The target is a CGGC domain-containing protein from Acidaminococcaceae.

Target sequence: MKKIVILRCLRSEENCTGAACFQVFNSRIAQFARYGDEEIQLVAFMVCNGCRKLTLGDSSGLEEKIERILSIKPDVIHVGICCKTRTDDNEYCPEALRLVDIFRNHGIEIVWGTHSGATRHPRKFTYE

Starting antibody Fv, with each chain numbered sequentially: VH: QITLKESGPTLVKPTQTLTLTCTFSGFSLDDSNVSVSWIRQPPGKALEWLASIFFNDRSANNPSLKSRLTVTKDTSKNQVVLTMTNMDPVDTATYYCARLNFGKRFNGRYDIWGQGTLVTVSS VL: DIQMTQSPSSLSTSVGDRVTITCRASQDVSYEVAWYQQKPGKAPKLLIYAADKLQSGVASRFSGSGSGTDFTFTISSLQPEDVATYFCQQDLILPFTFGQGTKLEIK

This is the structural model for those sequences.
Amino acid sequence: MKKIVILRCLRSEENCTGAACFQVFNSRIAQFARYGDEEIQLVAFMVCNGCRKLTLGDSSGLEEKIERILSIKPDVIHVGICCKTRTDDNEYCPEALRLVDIFRNHGIEIVWGTHSGATRHPRKFTYE
Amino acid sequence: QITLKESGPTLVKPTQTLTLTCTFSGFSLDDSNVSVSWIRQPPGKALEWLASIFFNDRSANNPSLKSRLTVTKDTSKNQVVLTMTNMDPVDTATYYCARLNFGKRFNGRYDIWGQGTLVTVSS
Amino acid sequence: DIQMTQSPSSLSTSVGDRVTITCRASQDVSYEVAWYQQKPGKAPKLLIYAADKLQSGVASRFSGSGSGTDFTFTISSLQPEDVATYFCQQDLILPFTFGQGTKLEIK
């Protein structure tokens, strides 16, 4: 049973219901087609609020959320396209990239995208 | 008290497989805030990261060594095992295991090291 | 891979002197640099992490600074027991990489 997390951006809060991400997960399509018939479980839908840590410091709760996600021991994190910058669809937000690096350095696989197929600046590393 | 200690053969012939064991105490690899890495140092040369093993049983290997490396753990024995295939004289080095501590702010650091074991690869 | 380049490769100076060692990363590593001390025949010892944070139990004469690509390690007043080789290391992205070392000696 692979444990999957979806990472989304705080700035999508005004127009994102999560429905598209959950639909493609439940239907095993788009970026979730990669799992075929493998047993998978969606264990979290995490909001990246790294930009709030820049302004709120320790009051942002980001580090507590990281600890909670790590304690679930997820196998894969799918990064939503909402984590791209507002000014360049080909670039991910630096705060999301830092969060991804923290998870990757804990042995968690990163997949760029949920209901979209393309990623622009993946930090490539193969876990074994 | 937190400790790590390397054990295994000190002399290996070219083409043989090296197996090293890191025995640790004072922490758990079920803790997502720590991991164990294998790092080597050829005589007079820079340290080189080889591999890490994580809380979720995944590992990461230095791509320059490709499939030569396998790292496994046995949490019931507090052990991490490195296997390195097809040894060559250029692999002569002191091999360390070290704890990577991420800390509360997720700034990784190797805060505890084993004493190291010198492995010589010669005919 | 991120290359870490140290300067100088060796240094000889007097007790009480200020020692400065630099480390340059081949690409931006933010503040994710650590500094280690290694005495002959011994394992490395962590001194500084996250560029400027002093590891617990380490003497206050050791310090670090920098961000991005350029990092500095300083011993404010050299002591006889500080004879060692010093390494920088980036811990932003696997594979983690180490500088080639700076051998510090006392005249």

All structures, and all verdicts on whether an edit strengthens, weakens or maintains binding, are computed rather than measured.

Problem: In the starting design, the first reference, heavy-chain Phe106 in CDR-H3 lies against the target's helical residues Glu63, Ile66, Glu67, Leu70, Ile102 and His106. What does F106D do?

Solution: The mutant is predicted to bind far more weakly. It has no reliable pose, but a short, charged side chain probably suits neither the hydrophobic patch nor the glutamates beside it.

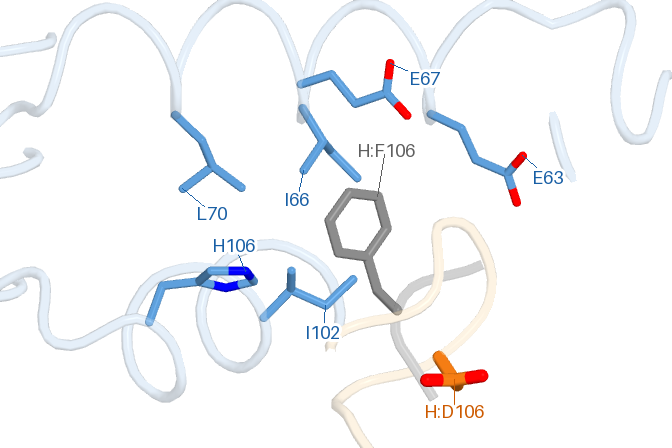
Heavy-chain F106D, with the old side chain in gray, the new one in orange, and target residues including Ile66, Leu70 and Ile102 in blue. Each close-up shows one of several predicted models, with close polar atoms joined by dashes; the description keeps to bonds found in a majority of the models.

Problem: Heavy-chain Ser59 in CDR-H2 shares a backbone-to-backbone hydrogen bond with target Glu128. How does S59Y fare?

Solution: Predicted binding is essentially unchanged, and the reference stays. Tyr59 keeps the bond and also rests against Glu128, while light-chain Ile93 gains contact with target Asp101. A bond between backbones presumably depends little on the side chain.

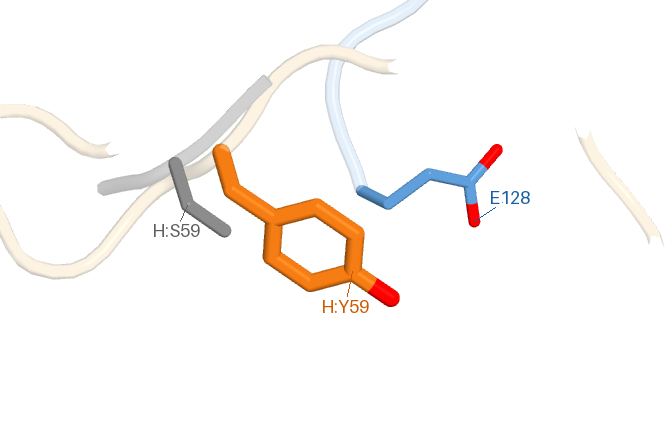
Heavy-chain S59Y beside target Glu128.

Problem: Heavy-chain Phe106 covers the target patch around Ile66, Leu70 and Ile102. What happens with F106L?

Solution: This mutant comes out behind in the prediction and cannot be placed with confidence. Leucine is hydrophobic too, so the patch may need the broad, flat surface of a ring.

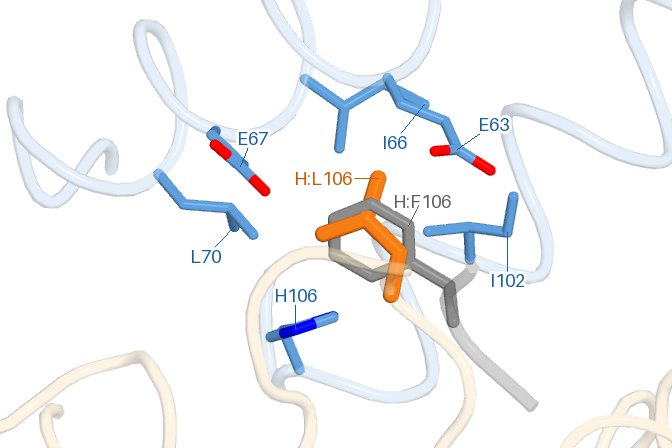
Heavy-chain F106L with target Glu63, Ile66, Glu67, Leu70, Ile102 and His106.

Problem: Light-chain Tyr31 in CDR-L1 makes no consistent contact with the target. What is the effect of Y31W?

Solution: The edit is predicted to be tolerated, but is not carried forward. Trp31 reaches target Arg98, light-chain Ser30 hydrogen-bonds to that arginine, and heavy-chain Trp49 and Pro63 meet target Phe125. The contacts do not explain why these additions bring no advantage.

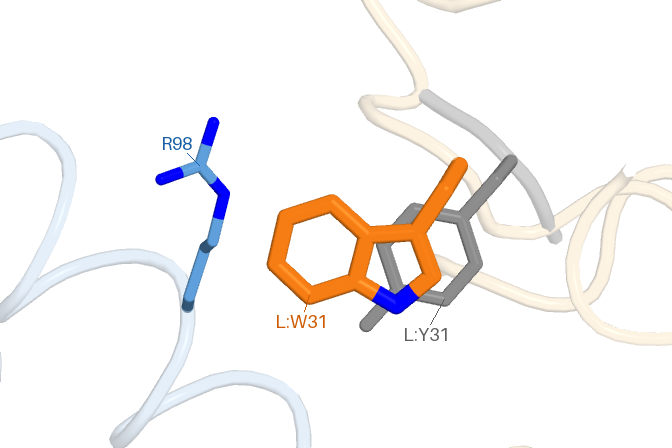
Light-chain Y31W next to target Arg98.

Problem: Heavy-chain Phe55 in CDR-H2 leans on target Lys73 and His106. How does F55L compare?

Solution: Predicted binding is reduced. No dependable pose emerges, so the cause is uncertain, though branched leucine may fit poorly beside the long, charged lysine.

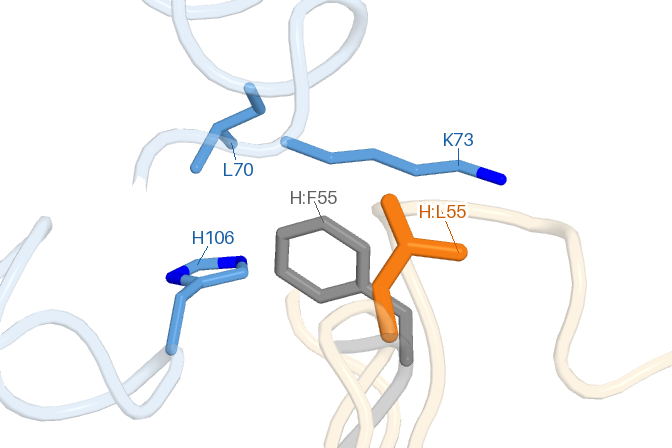
Heavy-chain F55L with target Leu70, Lys73 and His106.

Problem: What if the same heavy-chain Phe55, touching target Lys73 and His106, receives the edit F55Q?

Solution: Predicted binding is about the same, and the reference keeps Phe55. Gln55 touches only Lys73, and the pose shifts. Heavy-chain Asn56 trades its hydrogen bond to target Gly107 for contact with Lys73, while heavy-chain Phe54 meets target Asn105 and light-chain Ile93 meets target Asp101. These adjustments may offset the lost ring.

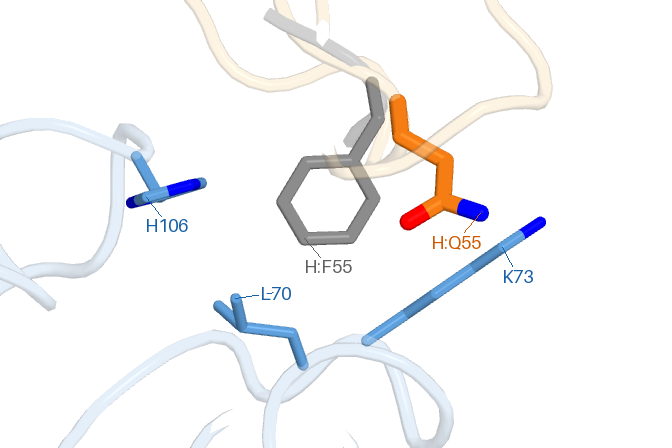
Heavy-chain F55Q with target Leu70, Lys73 and His106.

Problem: Heavy-chain Arg58 in CDR-H2 sits near another positive charge, target Lys2. What follows from R58L?

Solution: The edit is predicted to destabilize the complex greatly, and the pose becomes uncertain. The original contact does not explain this, since removing a repulsion ought to help. The site may need a polar side chain able to form hydrogen bonds.

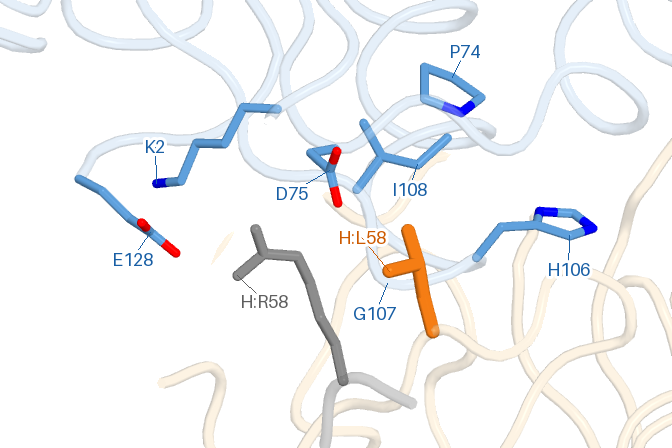
Heavy-chain R58L among target residues including Lys2, Asp75, Gly107 and Glu128.

Problem: Light-chain Ile93 in CDR-L3 rests against target Arg123. What does I93R do?

Solution: The mutant is predicted to bind far more tightly and becomes the reference. Arg93 lies against Asp101 on a target helix and forms a salt bridge with it, the likely source of the gain. Elsewhere, heavy-chain Arg58 now hydrogen-bonds to the backbone of target Asp75 and touches target Gly107. Light-chain Glu32 meets target Arg98, while heavy-chain Phe106 loses contact with target Glu67.

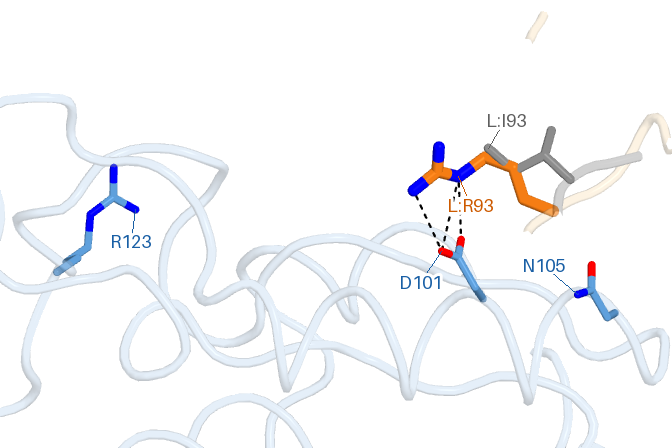
Light-chain I93R with target Asp101, Asn105 and Arg123.

Problem: In the reference carrying light-chain Arg93, heavy-chain Phe55 touches target Lys73. How does F55Q fare in this setting?

Solution: It is again predicted to be tolerated, and is not adopted. Gln55 preserves the Lys73 contact, which suggests that a flexible polar side chain can lie along the lysine about as well as a ring.

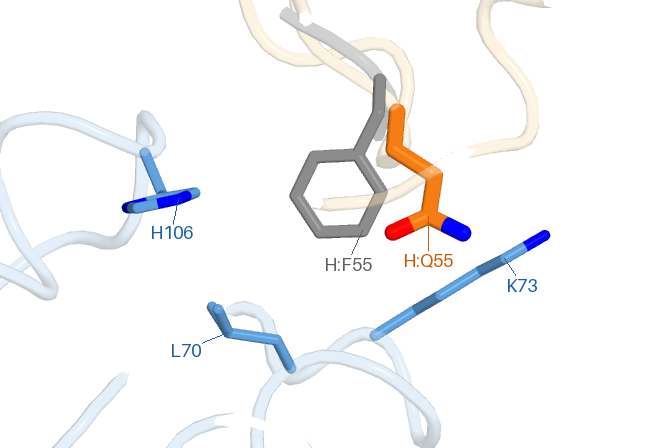
Heavy-chain F55Q near target Leu70, Lys73 and His106.

Problem: Light-chain Asp91 in CDR-L3 only grazes target Asn105. What comes of D91W?

Solution: Predicted binding is effectively unchanged, so Asp91 stays. Trp91 also makes only glancing contact with Asn105. The position is probably too peripheral for this change in size and charge to matter.

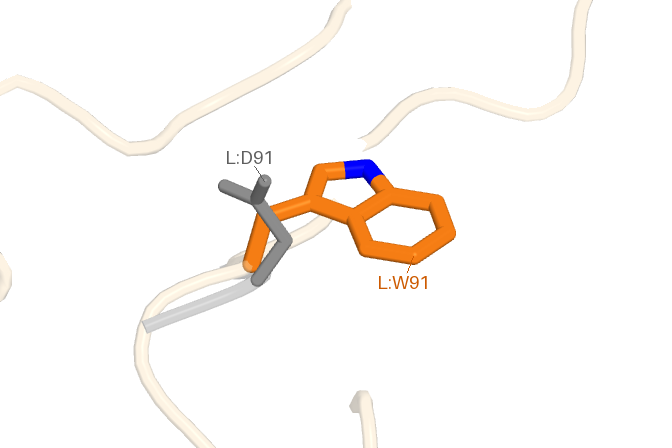
Light-chain D91W, with no target residue close enough to be drawn.

Problem: Heavy-chain Phe54 in CDR-H2 lies over target His106 and Gly107, where a helix gives way to a loop. What is the effect of F54G?

Solution: The edit is predicted to be severely damaging, and no trustworthy pose results. Glycine removes the side chain that covered this surface and may also loosen the antibody loop.

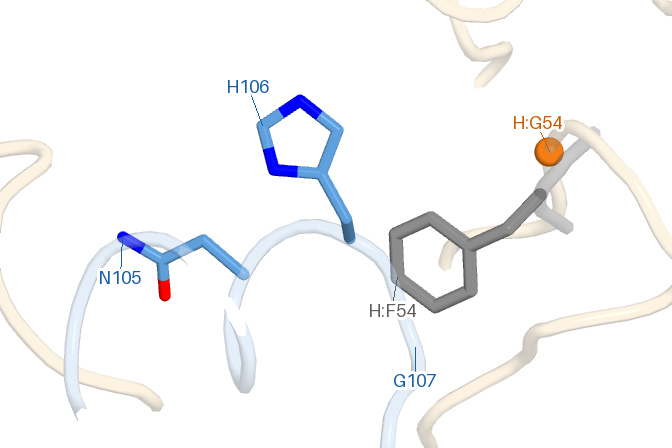
Heavy-chain F54G laid onto the reference pose, with target Asn105, His106 and Gly107.

Problem: What happens when F54N replaces that heavy-chain ring over target His106 and Gly107 with an amide?

Solution: The mutant is predicted to bind more weakly. Asn54 touches His106 and hydrogen-bonds to its backbone but no longer covers Gly107, and light-chain Arg93 ends up near the like charge of target Arg104. The new bond seems to repay only part of the lost packing.

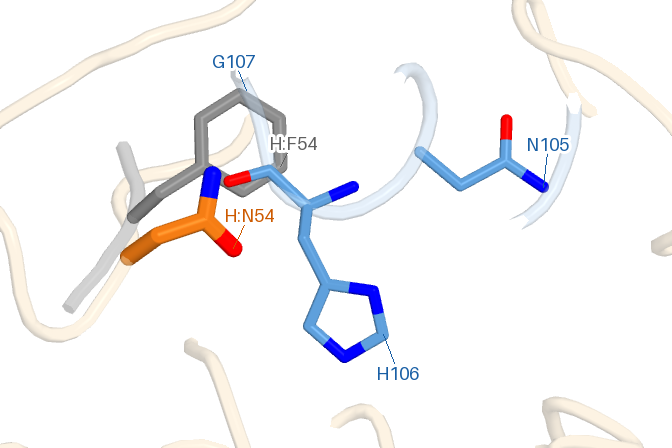
Heavy-chain F54N with target Asn105, His106 and Gly107.

Problem: Heavy-chain Phe102 in CDR-H3 presses against target Asn105 and His106. How does F102N compare?

Solution: It comes out far behind in the prediction, with no reliable placement on the target. Asparagine is probably too small to cover the end of the helix as the ring does.

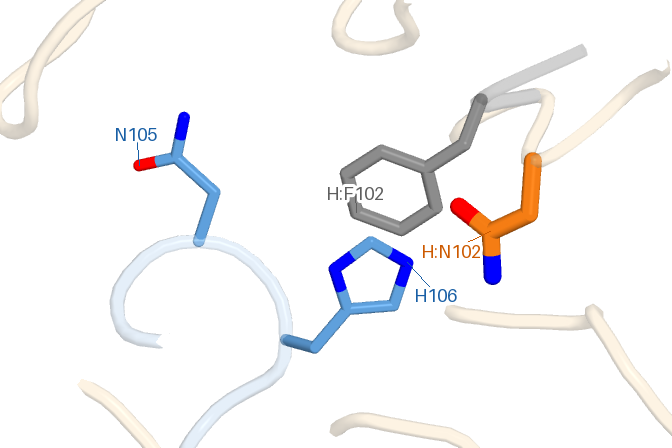
Heavy-chain F102N laid onto the reference pose, with target Asn105 and His106.

Problem: Heavy-chain Arg58 now touches target Asp75 and Gly107, forming a salt bridge with the aspartate and a hydrogen bond to its backbone. What does R58H do?

Solution: The mutant comes out level in the prediction, and Arg58 is retained. His58 touches both residues and hydrogen-bonds to Asp75 and the Gly107 backbone. Heavy-chain Phe106 regains target Glu67 but loses target His106. Together with the leucine result, this suggests that hydrogen bonding matters more here than a full positive charge.

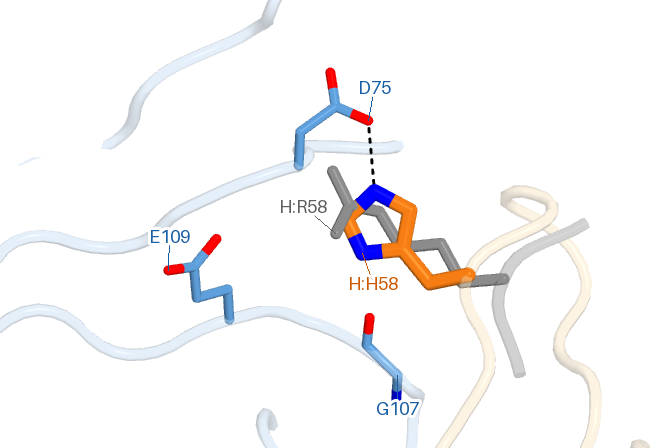
Heavy-chain R58H with target Asp75, Gly107 and Glu109.

Problem: The edit F102Y adds a hydroxyl to heavy-chain Phe102, the ring against target Asn105 and His106. What is the result?

Solution: Predicted binding is greatly improved, and this mutant becomes the reference. Tyr102 keeps the ring's contacts and adds a hydrogen bond to the Asn105 backbone. Heavy-chain Ser32 gains contact with target Leu70, while heavy-chain Arg58 loses contact with target Gly107. The benefit probably comes from adding a polar anchor while keeping the ring in place.

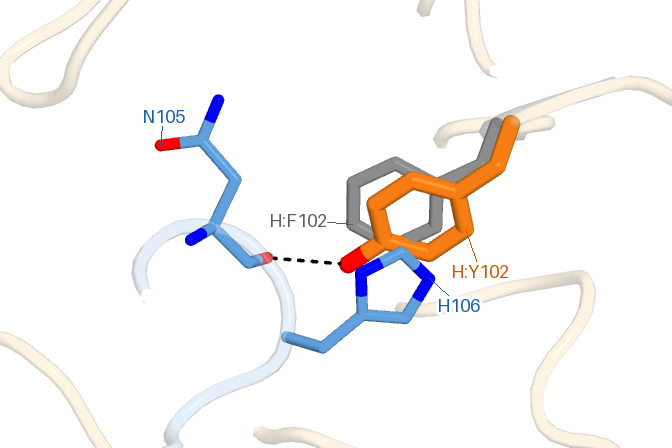
Heavy-chain F102Y with target Asn105 and His106.

Problem: In this reference, heavy-chain Phe54 spans target Asn105, His106 and Gly107. How does F54L fare?

Solution: The edit is predicted to destabilize the complex severely, so Phe54 stays. Leu54 merely brushes those residues. Heavy-chain Asn56 and Arg58 lose their hydrogen bonds to the target backbone, and heavy-chain Ser32 leaves target Leu70. New contacts from neighboring antibody residues to target Lys73 and Gly107, and from heavy-chain Phe106 to target Glu67, do not appear to compensate. The ring may both cover the target and position the rest of CDR-H2.

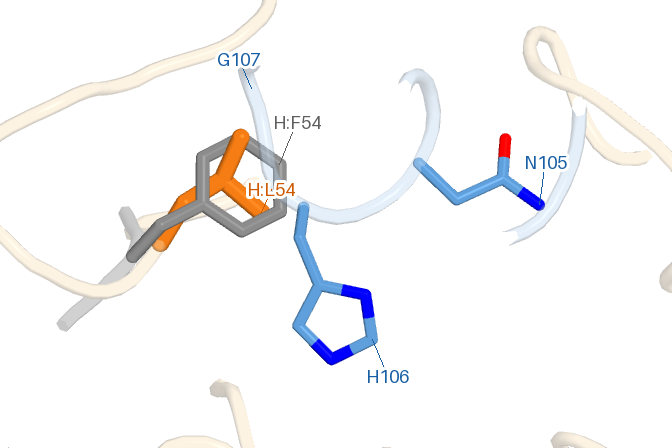
Heavy-chain F54L with target Asn105, His106 and Gly107.

The best design combines light-chain I93R with heavy-chain F102Y and is predicted to bind far more tightly than the start.

Final sequence: VH: QITLKESGPTLVKPTQTLTLTCTFSGFSLDDSNVSVSWIRQPPGKALEWLASIFFNDRSANNPSLKSRLTVTKDTSKNQVVLTMTNMDPVDTATYYCARLNYGKRFNGRYDIWGQGTLVTVSS VL: DIQMTQSPSSLSTSVGDRVTITCRASQDVSYEVAWYQQKPGKAPKLLIYAADKLQSGVASRFSGSGSGTDFTFTISSLQPEDVATYFCQQDLRLPFTFGQGTKLEIK

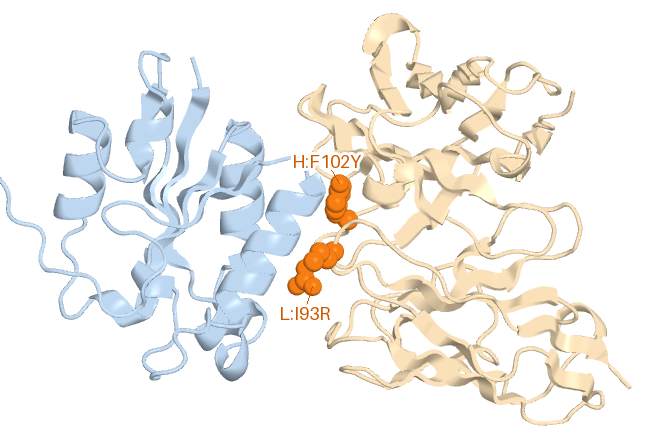
The whole final complex, with the target in pale blue, the antibody in pale orange, and the side chains that differ from the start as orange spheres.

The predictions favor a binder that surrounds the target's helix end at Asn105, His106 and Gly107 with aromatic rings and hydrogen bonds. Of the residues tried, phenylalanine does best at heavy-chain 54, and tyrosine, which also bonds to the target backbone, does best at heavy-chain 102. Heavy-chain Asn56 and light-chain Leu92, Leu94 and Phe96 complete this modelled cluster, while heavy-chain Phe106 covers the adjacent hydrophobic patch of target Ile66, Leu70 and Ile102.

Around that core, the predictions favor polar partners for the target's acids: arginine at light-chain 93 for Asp101, and arginine or histidine at heavy-chain 58 for Asp75. The final model also has salt bridges from heavy-chain Arg105 to target Asp58 and from light-chain Glu32 to target Arg98, though no edit tests them.

The predictions disfavor smaller, nonaromatic residues at heavy-chain 54, 102 and 106, and leucine at heavy-chain 55 or 58. Heavy-chain 55 accepts either phenylalanine or glutamine, and extra aromatic bulk at heavy-chain 59 or light-chain 31 or 91 brings no predicted gain.